Engineer: The target is a bacterial rubrerythrin diiron-binding domain-containing protein.

Target sequence: MQVFTANDIVEVAVRIEENGITFYNFAEKIAKTDDAKKLFVQLAEAEAAHKRIFEKLLSQIESYTPPESYAGEYTDYLRNYVDNNLIFTKEVMDKQLSKVTDTIGAFEFAMQRELDSVLYYHEIKNLVPAAQHETIEKIINEERKHYAMLVGMKKKYTC

Starting binder: GAEELRRLIRELERMIRELAEAAKGDPAPAFKLAKRRAPEGFRKVQYLKRKYGKNPGYAPLFAKAKAHLKQMFRMVKQALKNLLDKEAAAQ

Computed backbone of the complex, before any changes:
């Protein structure tokens, strides 16, 4: 079995942000109002900034293996948070996006993505070197703000 | 053996009740507690799985423990959602 390293964990974070950029670009195209389009553009740009931060972290970290009681322990643990929602192939991405057909659906899917990202980053923070914790905390806080922005925007469309 | 696994299952059930009670209160402490308990439960299940997991006679007990872990992780996600929803409403 392959050893699960801090590099692997950060590579997943890069993929999460990359998939977020793809989603927000798609959501902008299907949104029907200028304010929703502007929000989705802003969120795509924020995800791109987060991707660059994780890419820099990946280039800076030494191989660090979190302590495990058995081979694959952290892979098994992290599956409880990431299965089928944050790590997906292009095929899975296309299937998920086909279910998002209107502006409200885009907000709801976006809120779910932001929630899943916050969960993942909370869990990985303790699995990477301590030098990276502050950076990850800043990204977590930004994702929490994104969730609130999406809630606020969705309310405009449902009232 | 079996007694160890049954004790683990009762412990997971206590953790679930603890998380359910915390969920009635303020979301921030509830999420903090859930985030602490779920990995604790996971590690305990994995420890006994390494010790006894190759014995097929214990499979039903491990299935029950696994179901409880899934519930605990759903509770972590719901607790975070409750916290983020509260934060959004406060602005």
């Amino acid at each position: 079995m392959q050893v699960f390293t801090a590099n692997d964990i950060v590579e997943v974070a890069v993929r999460i942000e990359e998939n977020g950029i793809t989603f927000y670009n798609f959501a902008e195209k299907i949104a029907k109002t200028d304010d929703a389009k502007k929000l989705f553009v802003q969120l795509a740009e924020a995800e791109a900034a987060h991707k660059r931060i994780f890419e820099k972290l990946l280039s800076q970290i030494e191989s660090y293996t979190p302590p495990e009681s058995y081979a694959g322990e952290y892979t098994d643990y992290l599956r409880n948070y990431v299965d089928n929602n944050l790590i997906f192939t292009k095929e899975v991405m296309d299937k998920q996006l086909s279910k998002v057909t209107d502006t409200i659906g885009a907000f709801e899917f976006a809120m779910q993505r932001e929630l899943d990202s916050v969960l993942y980053y909370h869990e990985i923070k303790n699995l990477v070197p301590a030098a990276q914790h502050e950076t990850i905390e800043k990204i977590i806080n930004e994702e929490r703000k994104h969730y609130a922005m999406l809630v606020g925007m969705k309310k405009k469309y449902t009232c | 053996g079996a007694e160890e696994l049954r004790r683990l299952i009762r412990e997971l059930e206590r953790m679930i009740r603890e998380l359910a009670e915390a969920a009635k209160g303020d979301p921030a402490p509830a999420f903090k507690l859930a985030k602490r308990r779920a990995p604790e439960g996971f590690r305990k299940v994995q420890y006994l799985k390494r010790k006894y997991g190759k014995n097929p006679g214990y499979a039903p007990l491990f299935a029950k423990a696994k179901a409880h872990l899934k519930q605990m992780f759903r509770m972590v996600k719901q607790a975070l959602k409750n916290l983020l929803d509260k934060e959004a409403a406060a602005q």

All structures and changes in binding here come from computation, not measurement.

What happens with R to Y at position 43, in the binder's second helix, and Q to M at position 91, its terminal residue?

Analyst: Predicted affinity stays about the same. Both original residues only graze the target. Y43 now rests against target E73 and hydrogen-bonds to it, and M91 lies against target A148, while binder K35 loses its packing against target H122. The new contacts bring no clear benefit, so the starting binder remains the parent.

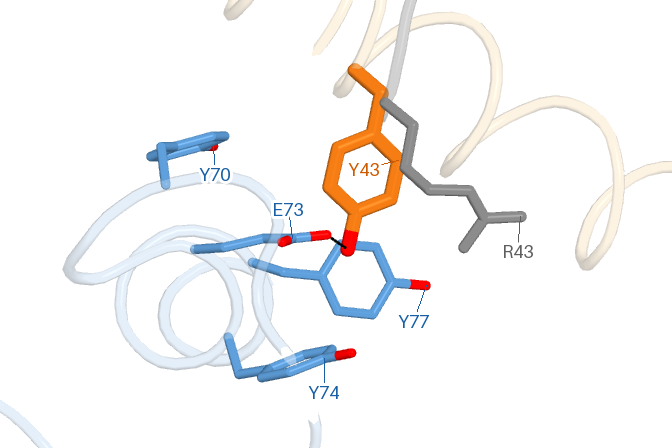
R to Y at position 43 near target Y70, E73, Y74 and Y77, with the old side chain gray, the new one orange and target residues blue. Here and below, any dashes link polar atoms that lie close in one sampled model; only those that persist from model to model count as bonds in the text.

Engineer: What about K to R at position 35 and G to A at position 41, both in the second helix?

Analyst: Predicted affinity increases, and this design becomes the parent. K35 touches and hydrogen-bonds to target H122; R35 stays against that histidine and forms a salt bridge with target E123. Position 41 has no steady target contact either way, though alanine generally favors a helix more than glycine does. Either replacement could be responsible.

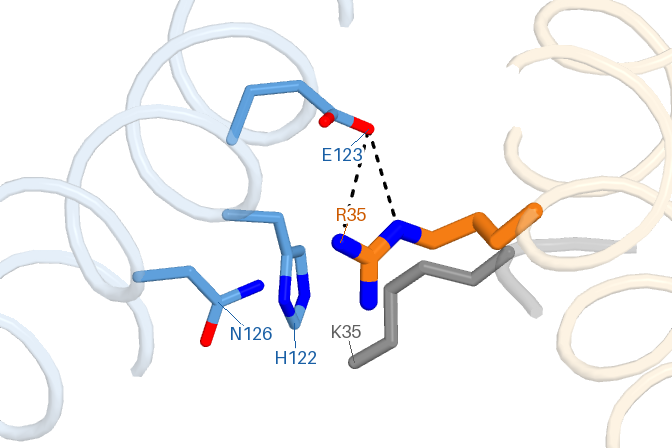
K to R at position 35, with target H122, E123 and N126.

Engineer: And F to Y at position 31, a turn earlier in that helix?

Analyst: There is an increase in predicted affinity. F31 lies against target L119 and H122. Tyrosine keeps a ring against H122 and adds a hydrogen bond to it, though the L119 contact drops out of this model. Binder L84 also gains contact with target L115. The added hydroxyl plausibly helps by giving the histidine a polar partner. Y31 is carried forward.

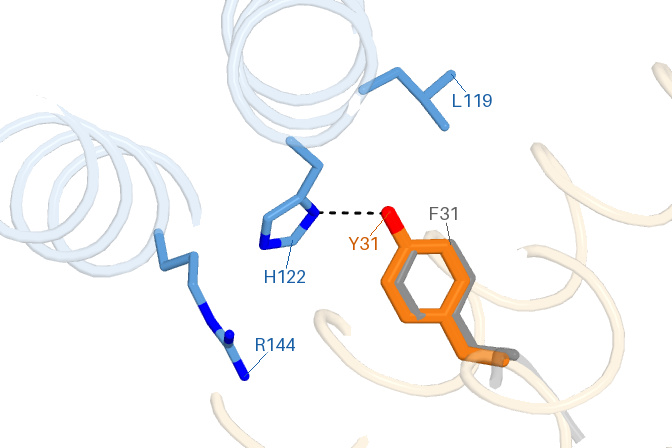
F to Y at position 31, with target L119, H122 and R144.

Engineer: How does the design fare with P to A at position 39, in the second helix, and K to E at position 81, in the third?

Analyst: Its predicted affinity increases, so both replacements join the parent. A39 touches target Y77 as proline does, and may suit the helix better. E81 keeps lysine's contact with target L115 and adds a hydrogen bond to target Q112, which now also bonds to binder K77. The gain could come from this polar network, a more regular helix, or both.

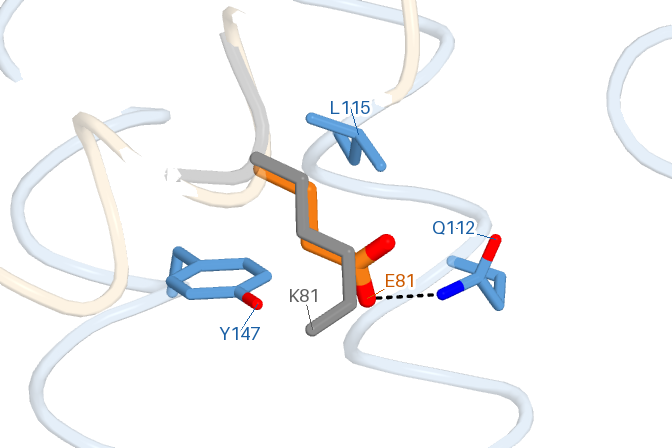
K to E at position 81, with target Q112, L115 and Y147.

Engineer: What does E to S at position 87, late in the third helix, do?

Analyst: Predicted affinity decreases sharply, and the parent keeps E87. Its salt bridge with target R144 becomes a hydrogen bond from a short, neutral serine, which suggests that the negative charge matters. Farther away, binder Q46 loses its hydrogen bond to target Y70, and binder R50 loses contact with the same ring.

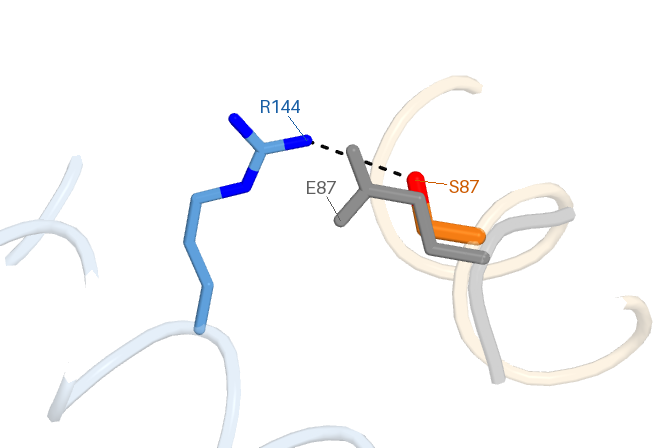
E to S at position 87, with target R144.

Engineer: And F to Y at position 42, in the second helix?

Analyst: Predicted affinity is essentially unchanged. Either ring sits against target D76 and Y77. The hydroxyl seems to be accommodated but finds no hydrogen-bond partner on the target, and F42 stays.

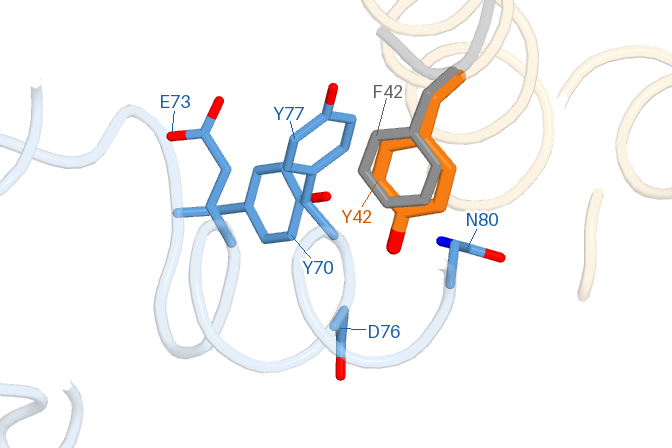
F to Y at position 42, with target Y70, E73, D76, Y77 and N80.

Engineer: What about Y to N at position 31 with L to I at position 80, in the third helix?

Analyst: A large decrease in predicted affinity follows, and neither is kept. In the parent, Y31 touches target L119 and H122 and hydrogen-bonds to the latter; N31 has no lasting contact. I80 retains leucine's contacts with target L115, V118 and L119. The binder shifts: its F42 meets target Y74, its R35 loses the bonds to target E123 and the H122 backbone, and its A39 leaves target Y77. Losing the ring is a plausible cause, but isoleucine's different branching may contribute.

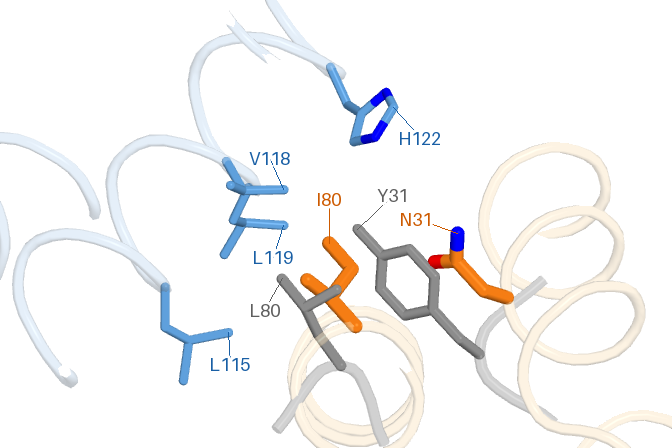
L to I at position 80 and Y to N at position 31, with target L115, V118, L119 and H122.

Engineer: Suppose R to M at position 35 comes with L to I at position 84, in the third helix.

Analyst: Predicted affinity decreases greatly, and the binder cannot be placed reliably, so its new contacts are unknown. Methionine lacks the charge that R35 offers target E123. Isoleucine changes the shape of a side chain that fits against target L115, R144 and Y147. Either could be damaging, and the parent stands.

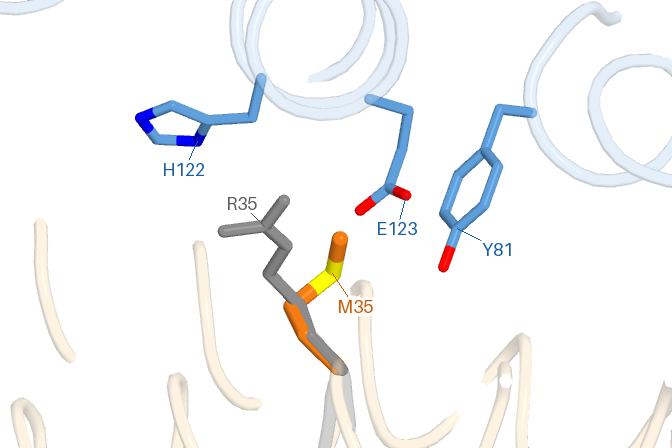
R to M at position 35, laid onto the parent's pose, with target Y81, H122 and E123.

Engineer: How about F to L at position 42 and F to M at position 73, in the third helix?

Analyst: The pair decreases predicted affinity steeply and is dropped. L42 touches target Y74 instead of D76 and Y77. M73 keeps target Y77 but loses N80 and Y81. Binder K49 gains a salt bridge with target E73, yet binder Y31 and A39 lose contact with target L119 and Y77, respectively, and the hydrogen bond to target Y70 goes. This tyrosine-rich surface may prefer broad rings to aliphatic chains, though the two effects cannot be separated.

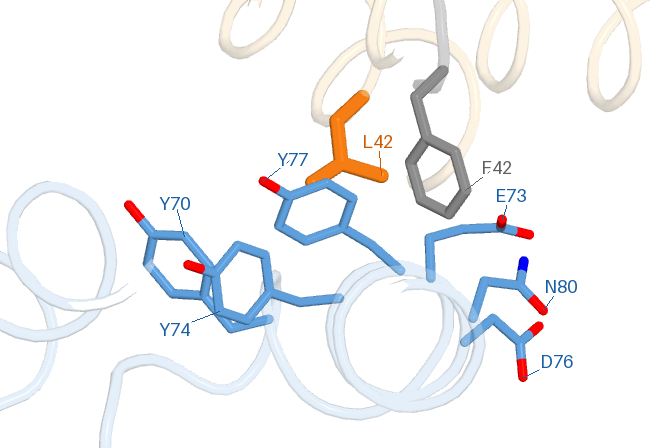
F to L at position 42, with target Y70, E73, Y74, D76, Y77 and N80.

Engineer: What comes of K to R at position 77 and D to E at position 85, both in the third helix?

Analyst: Predicted affinity holds roughly level. Like lysine, R77 forms a salt bridge with target D116, hydrogen-bonds to Q112 and lies along L115 and L119. E85 keeps aspartate's hydrogen bond to target Y147 and adds some packing there. Preserving the charges and partners may explain the tolerance. The parent is unchanged.

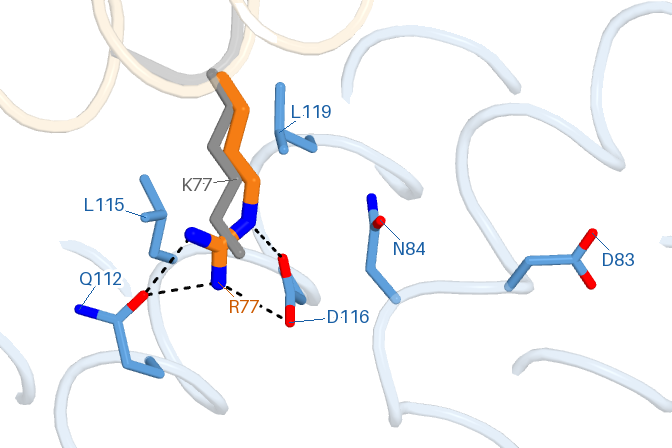
K to R at position 77, with target D83, N84, Q112, L115, D116 and L119.

Engineer: And R to H at position 35 alone?

Analyst: Predicted affinity decreases by a wide margin. H35 touches and hydrogen-bonds to target E123, but arginine's salt bridge and its contacts with target H122 are gone. Binder Y31 also loses target L119. Histidine is shorter and mostly neutral, so reach and positive charge probably matter here. R35 stays.

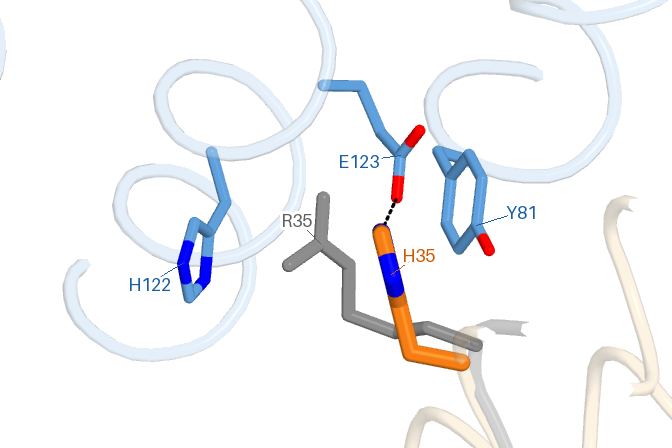
R to H at position 35, with target Y81, H122 and E123.

Engineer: What does E to D at position 81 give?

Analyst: A large decrease in predicted affinity, so E81 stays. Aspartate still touches target L115, but hydrogen-bonds to target Y147 instead of Q112, and binder K77 loses its own bond to Q112. With the charge unchanged, glutamate's extra methylene appears to supply the reach that this network needs.

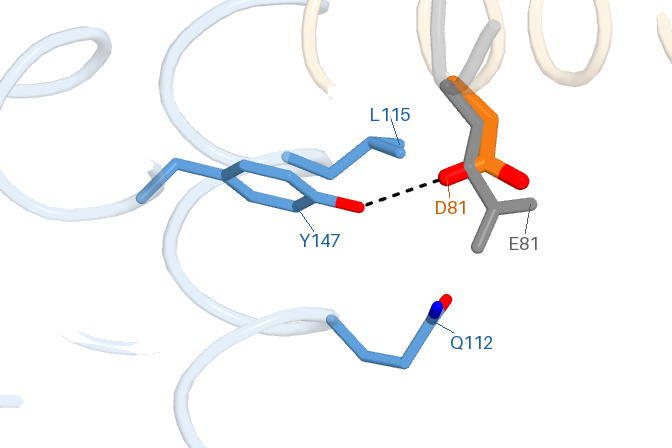
E to D at position 81, with target Q112, L115 and Y147.

Engineer: What about A to W at position 39 with Q to F at position 91?

Analyst: Predicted affinity hardly moves. W39 extends alanine's contact with target Y77 to E73 and Y74, and F91 settles against target A148, which glutamine only brushes. Binder R43 gains a hydrogen bond to target S69 and a salt bridge with E73, while binder Y31 loses target L119. The contacts don't explain why this broader interface brings no gain. Neither replacement is kept.

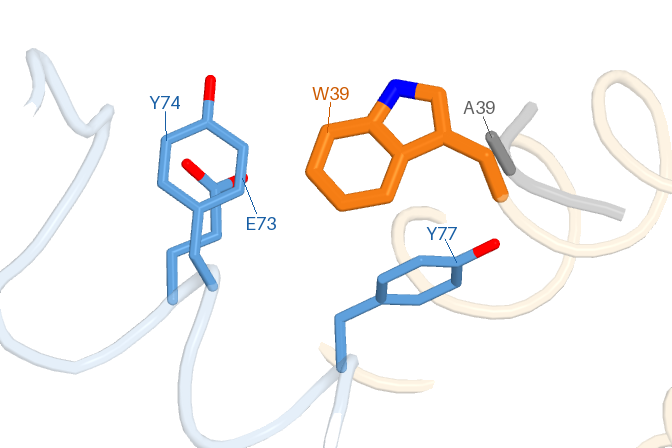
A to W at position 39, with target E73, Y74 and Y77.

Engineer: And Q to F at position 46, in the second helix?

Analyst: Predicted affinity is about the parent's. Glutamine touches and hydrogen-bonds to target Y70. Phenylalanine gives up that bond but spreads across target Y70, G72, E73 and D76, and binder Y47 also meets Y70. The added packing may simply offset the lost bond. Q46 remains.

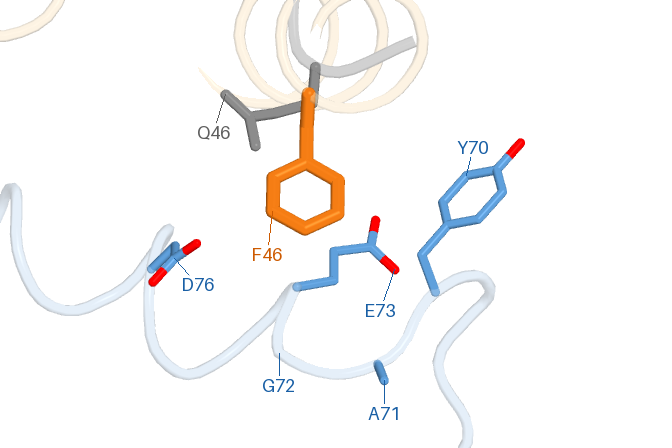
Q to F at position 46, with target Y70, A71, G72, E73 and D76.

Engineer: How does Y to L at position 31 fare?

Analyst: Predicted affinity decreases, and Y31 is retained. Leucine makes no steady target contact, giving up tyrosine's hold on target L119 and H122. Binder R35 still hydrogen-bonds to H122, but no longer to its backbone. Hydrophobicity alone seems insufficient without the ring's reach and its hydroxyl.

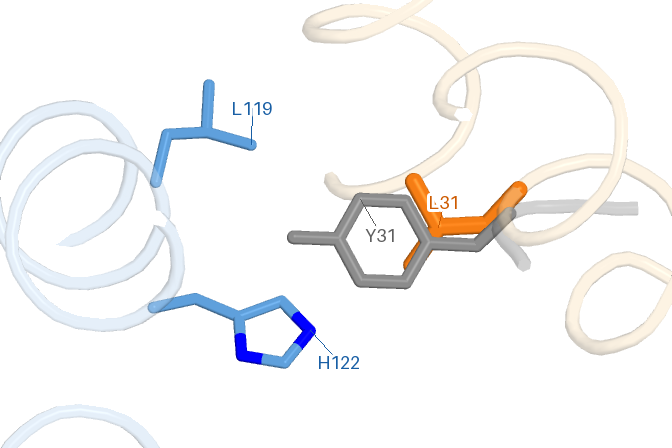
Y to L at position 31, with target L119 and H122.

Engineer: What happens with L to H at position 80 plus E to D at position 81?

Analyst: Predicted affinity decreases severely, with no trustworthy bound arrangement to read contacts from. Histidine puts a polar ring where leucine meets the target's hydrophobic L115, V118 and L119, which may be unfavorable. However, D81 alone already causes a large predicted loss, so histidine's share is unknown. The parent stands.

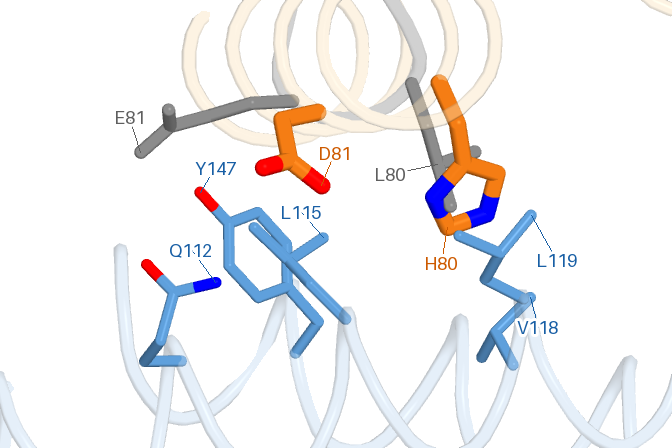
L to H at position 80 and E to D at position 81, with target Q112, L115, V118, L119 and Y147.

Engineer: And F to Y at position 73 with L to M at position 80?

Analyst: This design's predicted affinity decreases, so it is set aside. Binder Y73 stays against target N80 and Y81 and gains a hydrogen bond to N80, but loses target Y77. M80 touches the same residues as leucine. Binder V76 parts from target Y81, and binder Q46 loses its bond to target Y70. The new bond may not repay these losses, though neither replacement is isolated.

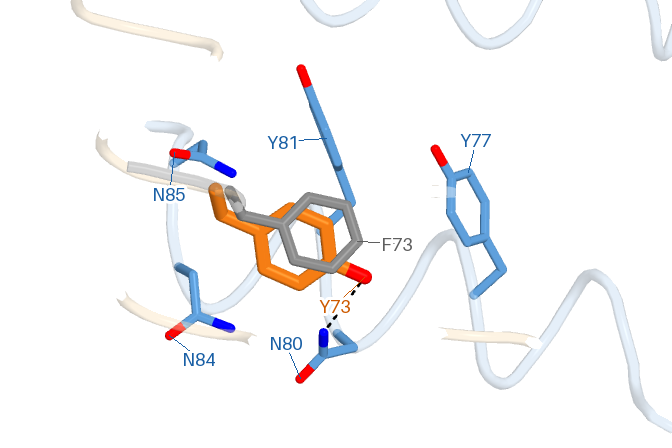
F to Y at position 73, with target Y77, N80, Y81, N84 and N85.

Engineer: What about F to H at position 73 and E to Y at position 81?

Analyst: Predicted affinity decreases sharply, and neither is kept. H73 touches target N80 and Y81 but loses Y77, and binder V76 loses target Y81. The binder's new Y81 still meets target L115, but neither it nor binder K77 bonds to target Q112. Reduced aromatic packing and the broken polar network could both contribute.

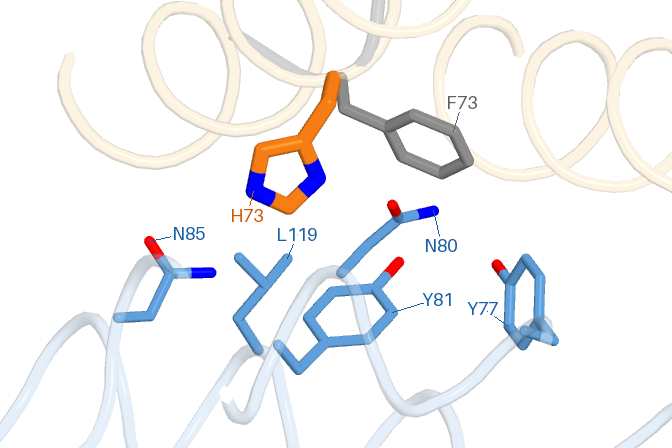
F to H at position 73, with target Y77, N80, Y81, N85 and L119.

Engineer: Which design is best overall?

Analyst: The current parent, whose predicted affinity is far above the starting binder's. It carries F to Y at position 31, K to R at position 35, P to A at position 39, G to A at position 41 and K to E at position 81.

Its sequence: GAEELRRLIRELERMIRELAEAAKGDPAPAYKLARRRAAEAFRKVQYLKRKYGKNPGYAPLFAKAKAHLKQMFRMVKQALENLLDKEAAAQ

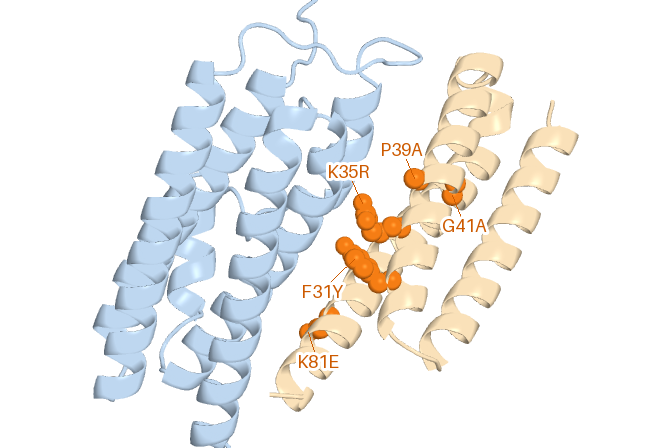
The whole final complex, with the target pale blue, the binder pale orange and side chains that differ from the start as orange spheres.

Engineer: What does this target want from a binder?

Analyst: The predictions favor two helices that combine nonpolar packing with polar side chains of the right length. The clearest evidence, from single replacements, supports tyrosine at binder position 31 for target H122, arginine at 35 for target E123, glutamate at 81 for target Q112 and glutamate at 87 for target R144.

Less directly, paired replacements favor an aromatic ring at binder position 42 and phenylalanine at 73 around target Y77, along with leucines at 80 and 84 around target L115. At binder position 77, either lysine or arginine serves target D116.

The predictions argue against shortening or neutralizing the charged side chains at binder positions 35, 81 and 87, and against trading interface rings for smaller or aliphatic groups. Larger nonpolar or aromatic side chains at binder positions 39, 43, 46 and 91 add contacts without a clear predicted gain, so matching the target's key partners in charge, reach and shape appears to matter more than covering extra surface.